# Mutating a minibinder against a hemerythrin-like protein

The target is a hemerythrin-like domain-containing protein from a Planctomycetales bacterium.

Target sequence: MPYAPSQVSFNAAFLSEIKEDNQRLQELLSETEIMFRRIPRHRYSVEQKRASVQRLLKLRDQLALHFALENAFGYLVDVIDIAPRLCNRAKAMIAEHDYLFLELCELIDDAEAALYDEGNAASVVNVARDYFRFLQKFYDHEAAENALLLDAFDSDLGVGD

Starting binder sequence: RRRKAFNLFDVFYEFFELLIELLKRLQANNDNDDEPTFEISEEELQRLDDLFEEVVELVGDGDFVVRRARRKYDRFMELVEQQ

Structure prediction before any mutation:
Amino acid sequence: MPYAPSQVSFNAAFLSEIKEDNQRLQELLSETEIMFRRIPRHRYSVEQKRASVQRLLKLRDQLALHFALENAFGYLVDVIDIAPRLCNRAKAMIAEHDYLFLELCELIDDAEAALYDEGNAASVVNVARDYFRFLQKFYDHEAAENALLLDAFDSDLGVGD
Amino acid sequence: RRRKAFNLFDVFYEFFELLIELLKRLQANNDNDDEPTFEISEEELQRLDDLFEEVVELVGDGDFVVRRARRKYDRFMELVEQQ
């Protein structure tokens, strides 16, 4: 049995399922980005507006699964056990999950409002812009998580002090 | 509608938090072969099932995220049965 750095180690099949969940999330993020980049700036059909909302709802559900797994037993939990000096950074990553999820929910509200003709301030151009901002924040978050994990494993092995 | 989305994240988190707590107990019991330190009660298993059913109610049976959560739940139950 290979060395496991945490008492919460899972078998290879469970880790493979988490990898599949992450791949699905990446696919949804990319497909949604492509969708918003292809739409003409000045017009958006009702069908395209509805498709946008449906895509964002699927993304929300997948993001909820992704962050819930990371909060409960992803590598962030292992980091706290392995390298207690990184505890504040790990807790900050977990706190960012709430903020990113809320931002996506607010984006969905704006996308639904854009389906109406009258009285709504939100437009598809604003929704697309806000999605690109969200996406950049999500990728920055993922990069910070990866950097934290690398730091933790270097600490555990005594290499990257 | 917005209430439903917030409930989903909270329910998923509560489900996985309980799941990981119970997995830690299973792993601790395996490390102490002669001393079963922690048991998983019927009430805790029922709570886990209740939380999963709440996910199904919020998302809809047959949805992709429900199927993924179910696979993780089923793998956990397999480990319990091996106890």
């Amino acid at each position: 049995m290979p060395y496991a750095p945490s008492q919460v180690s899972f078998n290879a099949a469970f880790l493979s399922e988490i990898k599949e969940d992450n791949q699905r999330l990446q696919e949804l993020l990319s497909e949604t980005e492509i969708m918003f980049r292809r739409i003409p700036r000045h017009r958006y059909s009702v069908e395209q507006k509805r498709a946008s909302v449906q895509r964002l709802l699927k993304l929300r559900d997948q993001l909820a699964l992704h962050f819930a797994l990371e909060n409960a037993f992803g590598y962030l939990v292992d980091v706290i056990d392995i390298a207690p000096r990184l505890c504040n950074r790990a807790k900050a990553m977990i706190a960012e999950h709430d903020y990113l999820f809320l931002e996506l929910c607010e984006l969905i509200d704006d996308a639904e409002a854009a389906l109406y003709d009258e009285g709504n301030a939100a437009s598809v151009v604003n929704v697309a812009r806000d999605y690109f901002r969200f996406l950049q924040k999500f990728y920055d978050h993922e990069a910070a998580e990866n950097a934290l994990l690398l730091d933790a494993f270097d600490s555990d092995l005594g290499v990257g002090d | 509608r917005r209430r439903k989305a917030f409930n989903l994240f909270d329910v998923f988190y509560e489900f996985f938090e309980l799941l990981i707590e119970l997995l830690k107990r299973l792993q601790a019991n395996n490390d102490n072969d002669d001393e079963p330190t922690f048991e998983i009660s019927e009430e805790e298993l029922q709570r886990l099932d209740d939380l999963f059913e709440e996910v199904v109610e919020l998302v809809g049976d047959g949805d992709f995220v429900v199927r993924r959560a179910r696979r993780k739940y089923d793998r956990f139950m397999e480990l319990v049965e091996q106890q």

The structures and binding effects described here are a prediction model's presumably reasonable guesses, and none has been measured.

Trial 1. R2Q and L23Y alter the binder's first helix, where R2 forms salt bridges with target D109 and E112, and L23 rests against target F10. The pair is expected to hurt, so the starting design remains the template, the best design so far. The mutant has no reliable pose. Lost charge pairing or crowding by tyrosine could be responsible.

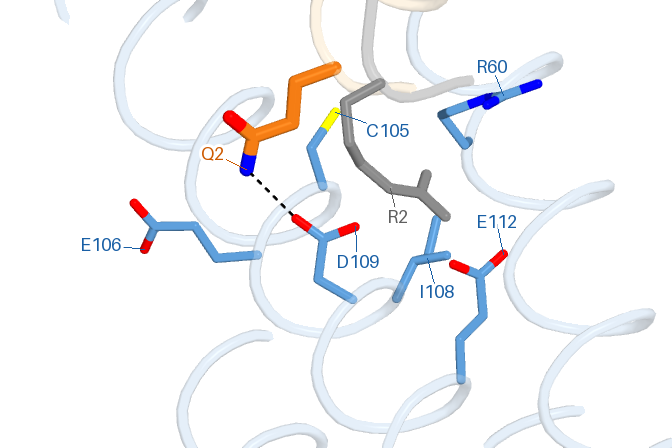
R2Q near target D109 and E112, with the old side chain in gray, the new one in orange and target residues in blue. Each close-up shows one of several predicted models, with close polar atoms joined by dashes; only those that persist from model to model count as bonds in the text.

Trial 2. F9S and I20F change the same helix. Binder F9 lies among target A64, F67, A68, D98 and F101, while binder I20 meets target F10, A72 and F73. This variant ranks far lower, cannot be placed confidently and is discarded. Serine probably leaves a largely hydrophobic pocket empty, though the bulkier F20 may also fit poorly.

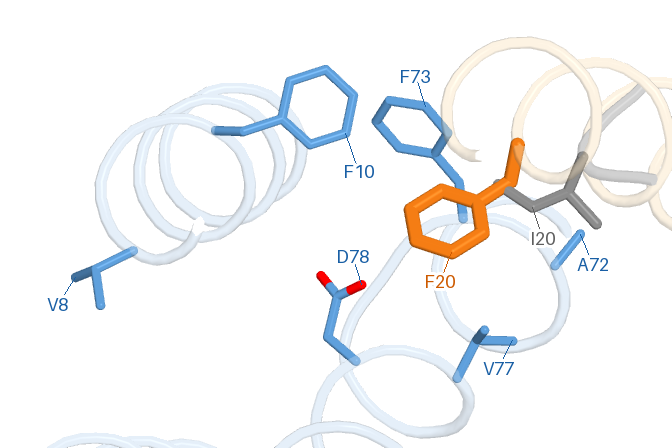
I20F with target F10, A72 and F73.

Trial 3. L8K replaces a leucine touching target D61 and A64, and K24V replaces a lysine touching target V8. The design underperforms in silico and is dropped. A lysine near an aspartate looks attractive on paper, but without a trustworthy pose, contacts cannot explain the result.

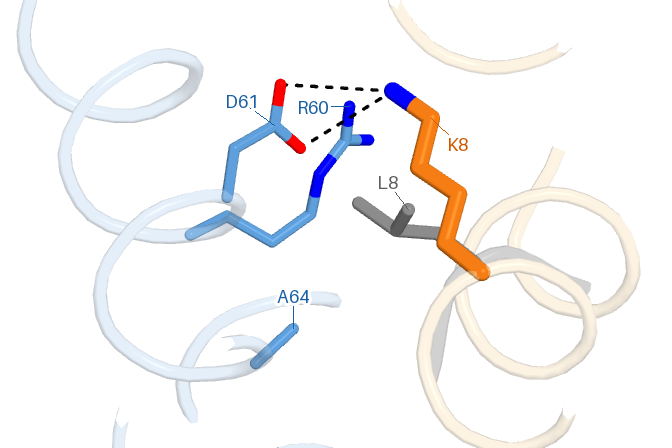
L8K with target R60, D61 and A64.

Trial 4. F12M swaps out a first-helix ring lying against target A64 and L65. The modelled interaction gets stronger, and this becomes the template. M12 keeps the same partners, while binder F9 trades target A64 for H97. Flexible methionine may fit this surface more comfortably than a rigid ring, letting its neighbors settle differently.

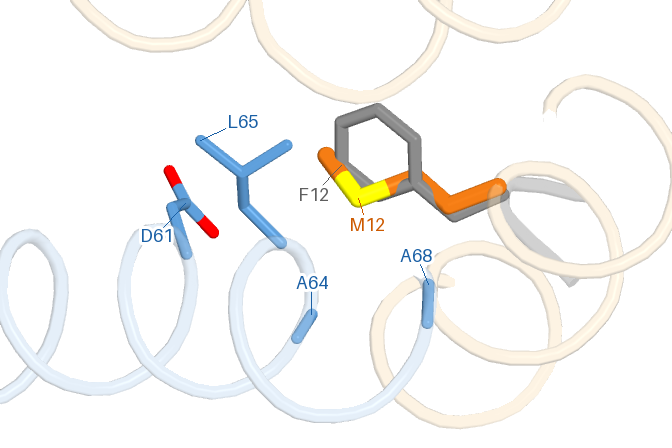
F12M with target A64, L65 and A68.

Trial 5. R2K alters the arginine paired with target D109, and V59D changes a second-helix valine that only grazes target D61. Together they are expected to hurt badly, and neither is kept. No dependable pose emerges. Lysine preserves the charge but has less reach than arginine, and an aspartate at binder position 59 could repel target D61.

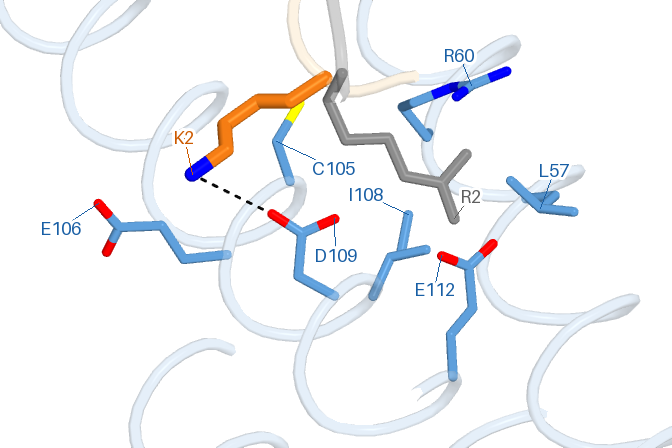
R2K with target E106, D109 and E112.

Trial 6. R2M removes the charge paired with target D109, while E17M replaces a binder glutamate at the fringe of target A72. The variant ranks lower, leaving the template unchanged. M2 now leans on target E106, and M17 on target A72. The added packing apparently fails to repay the lost salt bridge, though the two effects cannot be separated.

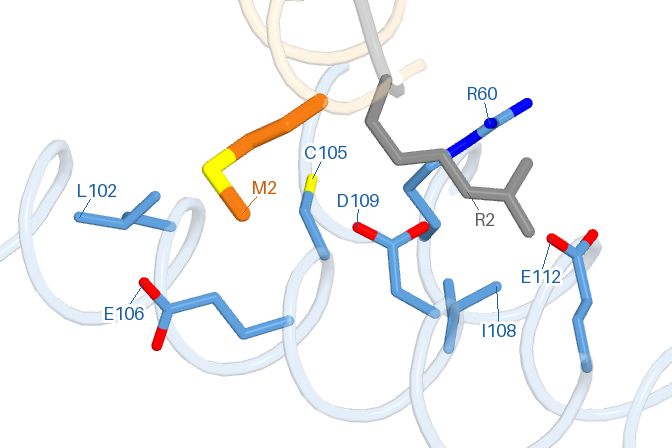
R2M with target E106, D109 and E112.

Trial 7. R1Y changes the binder's N-terminal residue and L26R a first-helix leucine, neither of which has a steady target contact in the template. The modelled interaction gets much weaker, and both are rejected. The new side chains also stay off the target. Although binder A5, L19 and F64 gain some packing, the contacts do not account for the decline.

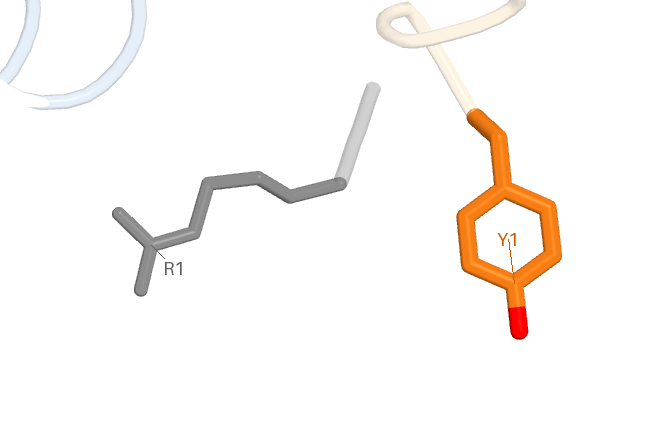
R1Y, with the old binder laid onto the new pose and no target residue close enough to draw.

Trial 8. F9I replaces the ring nestled among target F67, A68, H97, D98 and F101. It underperforms by a wide margin in silico, gives no confident placement and is set aside. As a lone mutation, it shows that hydrophobicity is not enough here. A short, branched side chain probably cannot fill the space that a flat aromatic ring occupies.

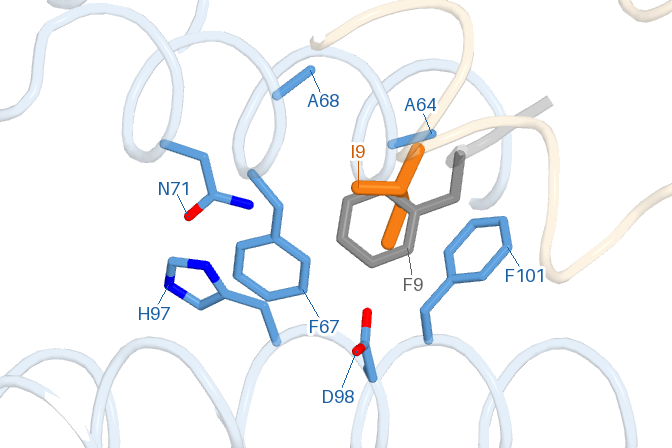
F9I with target F67, H97, D98 and F101.

Trial 9. R1F, L8Y, F9V and R75I arrive together. Binder R1 has no steady partner, L8 touches target D61 and A64, and F9 fills its pocket. In the third helix, binder R75 lies along target A13 and F14 and pairs with target E17. The combination ranks far lower and is abandoned. Its pose is uncertain, but trial 8 makes F9V the leading suspect.

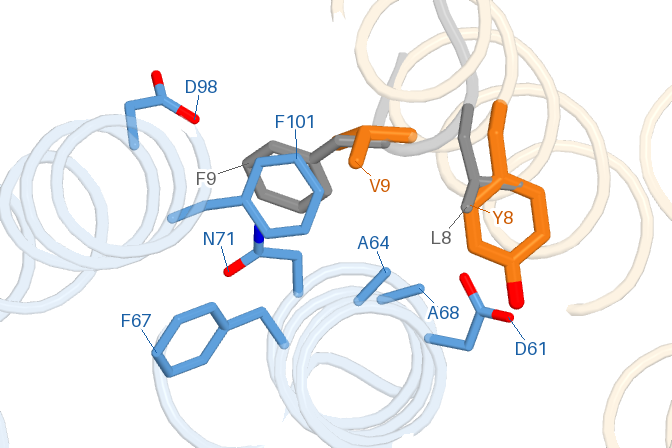
F9V and L8Y with target D61, A64, F67 and F101.

Trial 10. K72Y and V80M alter the third helix. Binder K72 touches target F14 and L69 and forms salt bridges with target E17 and D21, whereas V80 has no regular partner. The pair is expected to help and enters the template. Y72 retains the F14 and L69 packing and hydrogen bonds to target D21 and the backbone of target E17 and I18. A ring with a polar tip seems suited to this mixed surface. M80 stays clear of the target, making tyrosine the likelier contributor, though it is not tested alone.

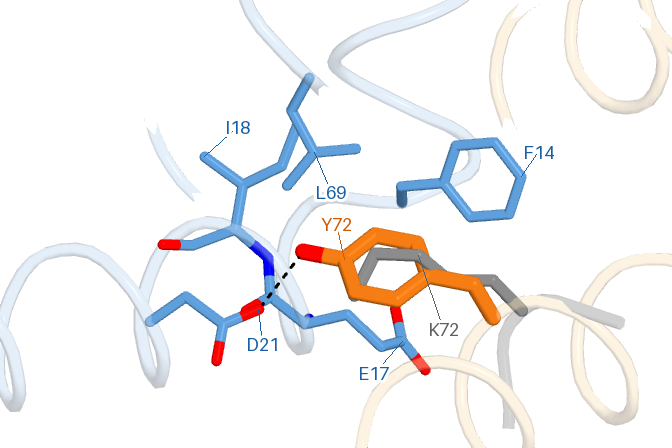
K72Y with target F14, E17, I18, D21 and L69.

Trial 11. E17D shortens the binder glutamate skimming target A72, and K24E reverses the charge of a lysine now resting on target F10. The ranking is essentially unchanged, so the template stands. D17 remains marginal, E24 loses its contact, and binder Y13 picks up target A68. Both mutated positions appear peripheral.

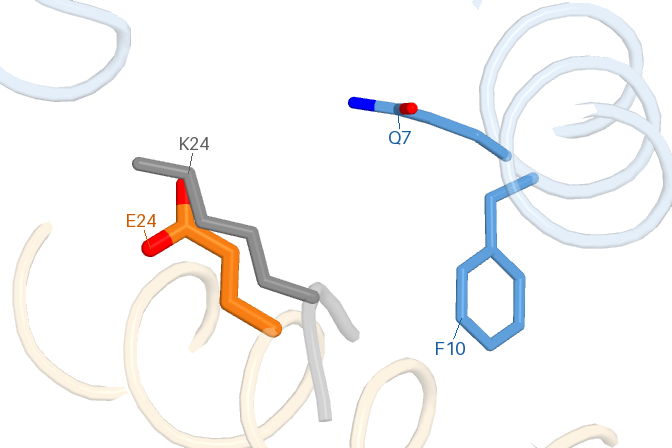
K24E with target Q7 and F10.

Trial 12. F9Y adds a hydroxyl to the ring touching target A64, F67, A68 and F101, while V66S changes a third-helix residue without steady target contacts. This design outperforms the template in silico and replaces it. Y9 stays in the pocket and hydrogen bonds to both the side chain and backbone of target D98. Nearby, binder Y13 gains packing on target F67 and A68 and a hydrogen bond to target H97. Keeping the ring while satisfying a polar neighbor plausibly explains the gain, although S66 may contribute indirectly.

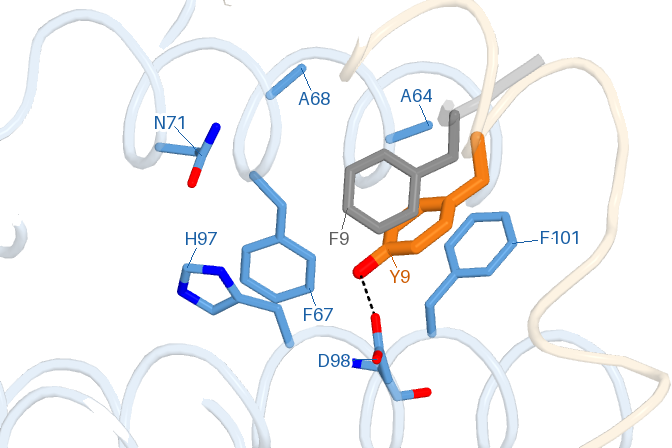
F9Y with target F67, H97, D98 and F101.

Trial 13. Q27E changes a first-helix glutamine brushing target S6 and F10. R75I removes an arginine that touches target F14 and hydrogen bonds to the backbone of target A13. The modelled interaction holds about level, and neither mutation is adopted. E27 settles against target F10, and I75 against target F14 and E17. New packing may offset the lost hydrogen bond.

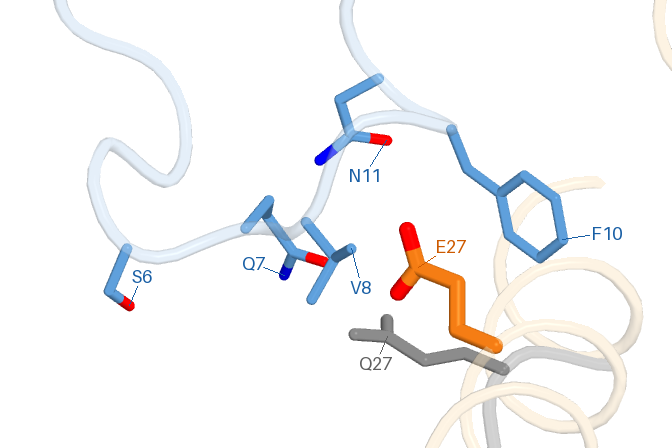
Q27E with target S6, V8 and F10.

Trial 14. R3Q, F6I, V59L and L79I span all three helices. Binder R3 has no steady partner, F6 touches target F101, V59 grazes target D61, and L79 meets target F14. The variant ranks higher, and all four carry forward. I6 shifts to target L102, L59 reaches target D61 more fully, I79 keeps target F14, and Q3 remains free. Small improvements in fit may add up, but no single mutation can take the credit.

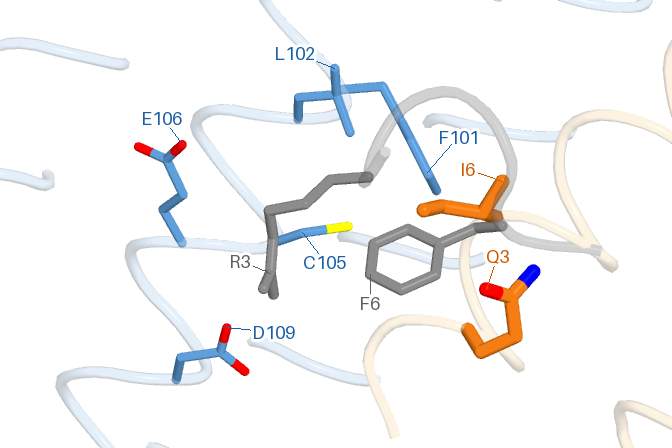
F6I and R3Q with target F101, L102 and C105.

Trial 15. I6F restores the ring at a position touching target L102. R68M replaces a third-helix arginine that forms salt bridges with target E17, E20 and D21. The modelled interaction weakens, so the template is retained. F6 contacts target F101 and L102, while M68 lies against target E17, E20 and L65 without any charge pairing. Binder R71 and R75 gain salt bridges, but these may not replace an arginine within the acidic cluster. Undoing F6I could also matter.

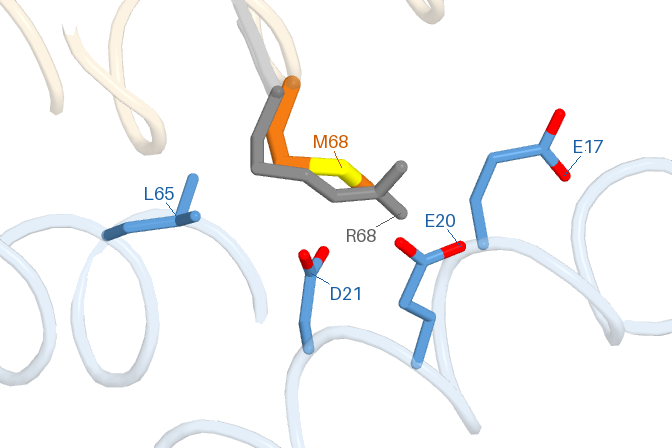
R68M with target E17, E20, D21 and L65.

Trial 16. Q82A trims a glutamine near the binder's C-terminus that has no steady target contact. It makes no appreciable difference in silico and is not kept. A82 also stays off the target, consistent with a position outside the interface.

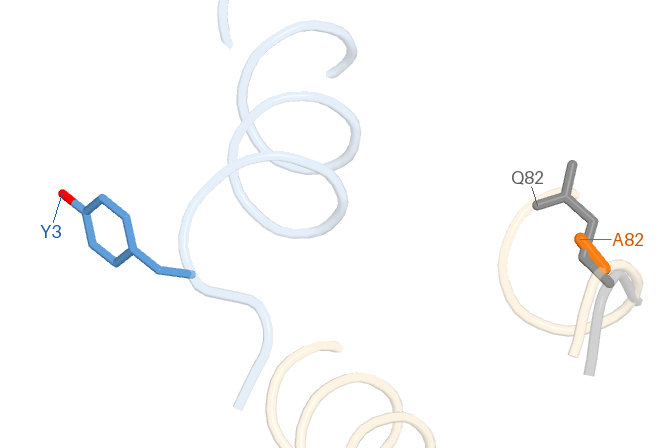
Q82A with target Y3.

The best design comes from trial 14 and ranks far above the start, with a confidently predicted interface. It carries R3Q, F6I, F9Y, F12M, V59L, V66S, K72Y, L79I and V80M.

Final binder sequence: RRQKAINLYDVMYEFFELLIELLKRLQANNDNDDEPTFEISEEELQRLDDLFEEVVELLGDGDFVSRRARRYYDRFMEIMEQQ

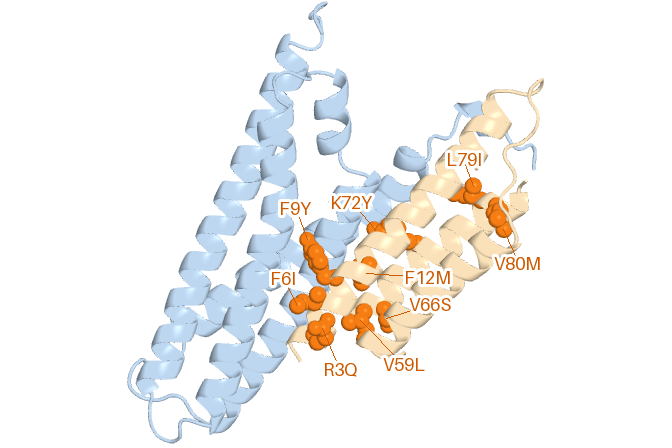
The final complex, with the target in pale blue, the binder in pale orange and side chains that differ from the start as orange spheres.

The predictions favor a binder whose first helix presents a largely hydrophobic face. Position 9 needs an aromatic ring beside target F67 and F101, with tyrosine also able to hydrogen bond to target D98. Methionine is preferred to phenylalanine at position 12, against target L65. Binder Y13, F16, I20 and L23 extend this face across target A68, L69, F73 and F10, though their individual importance is not established.

Around that face, the predictions favor arginine at binder position 2, near target D109, and at position 68, among target E17, E20 and D21. Tyrosine at position 72 appears to link hydrophobic packing with hydrogen bonding. These preferences come from combined mutations and are less certain.

The clearest thing to avoid is a small or branched side chain at binder position 9. Replacing either arginine, or putting an acid at position 59 beside target D61, also looks unfavorable. Even positions without steady contacts deserve care, since changing binder residues 1 and 26 together sharply weakens the predicted interaction.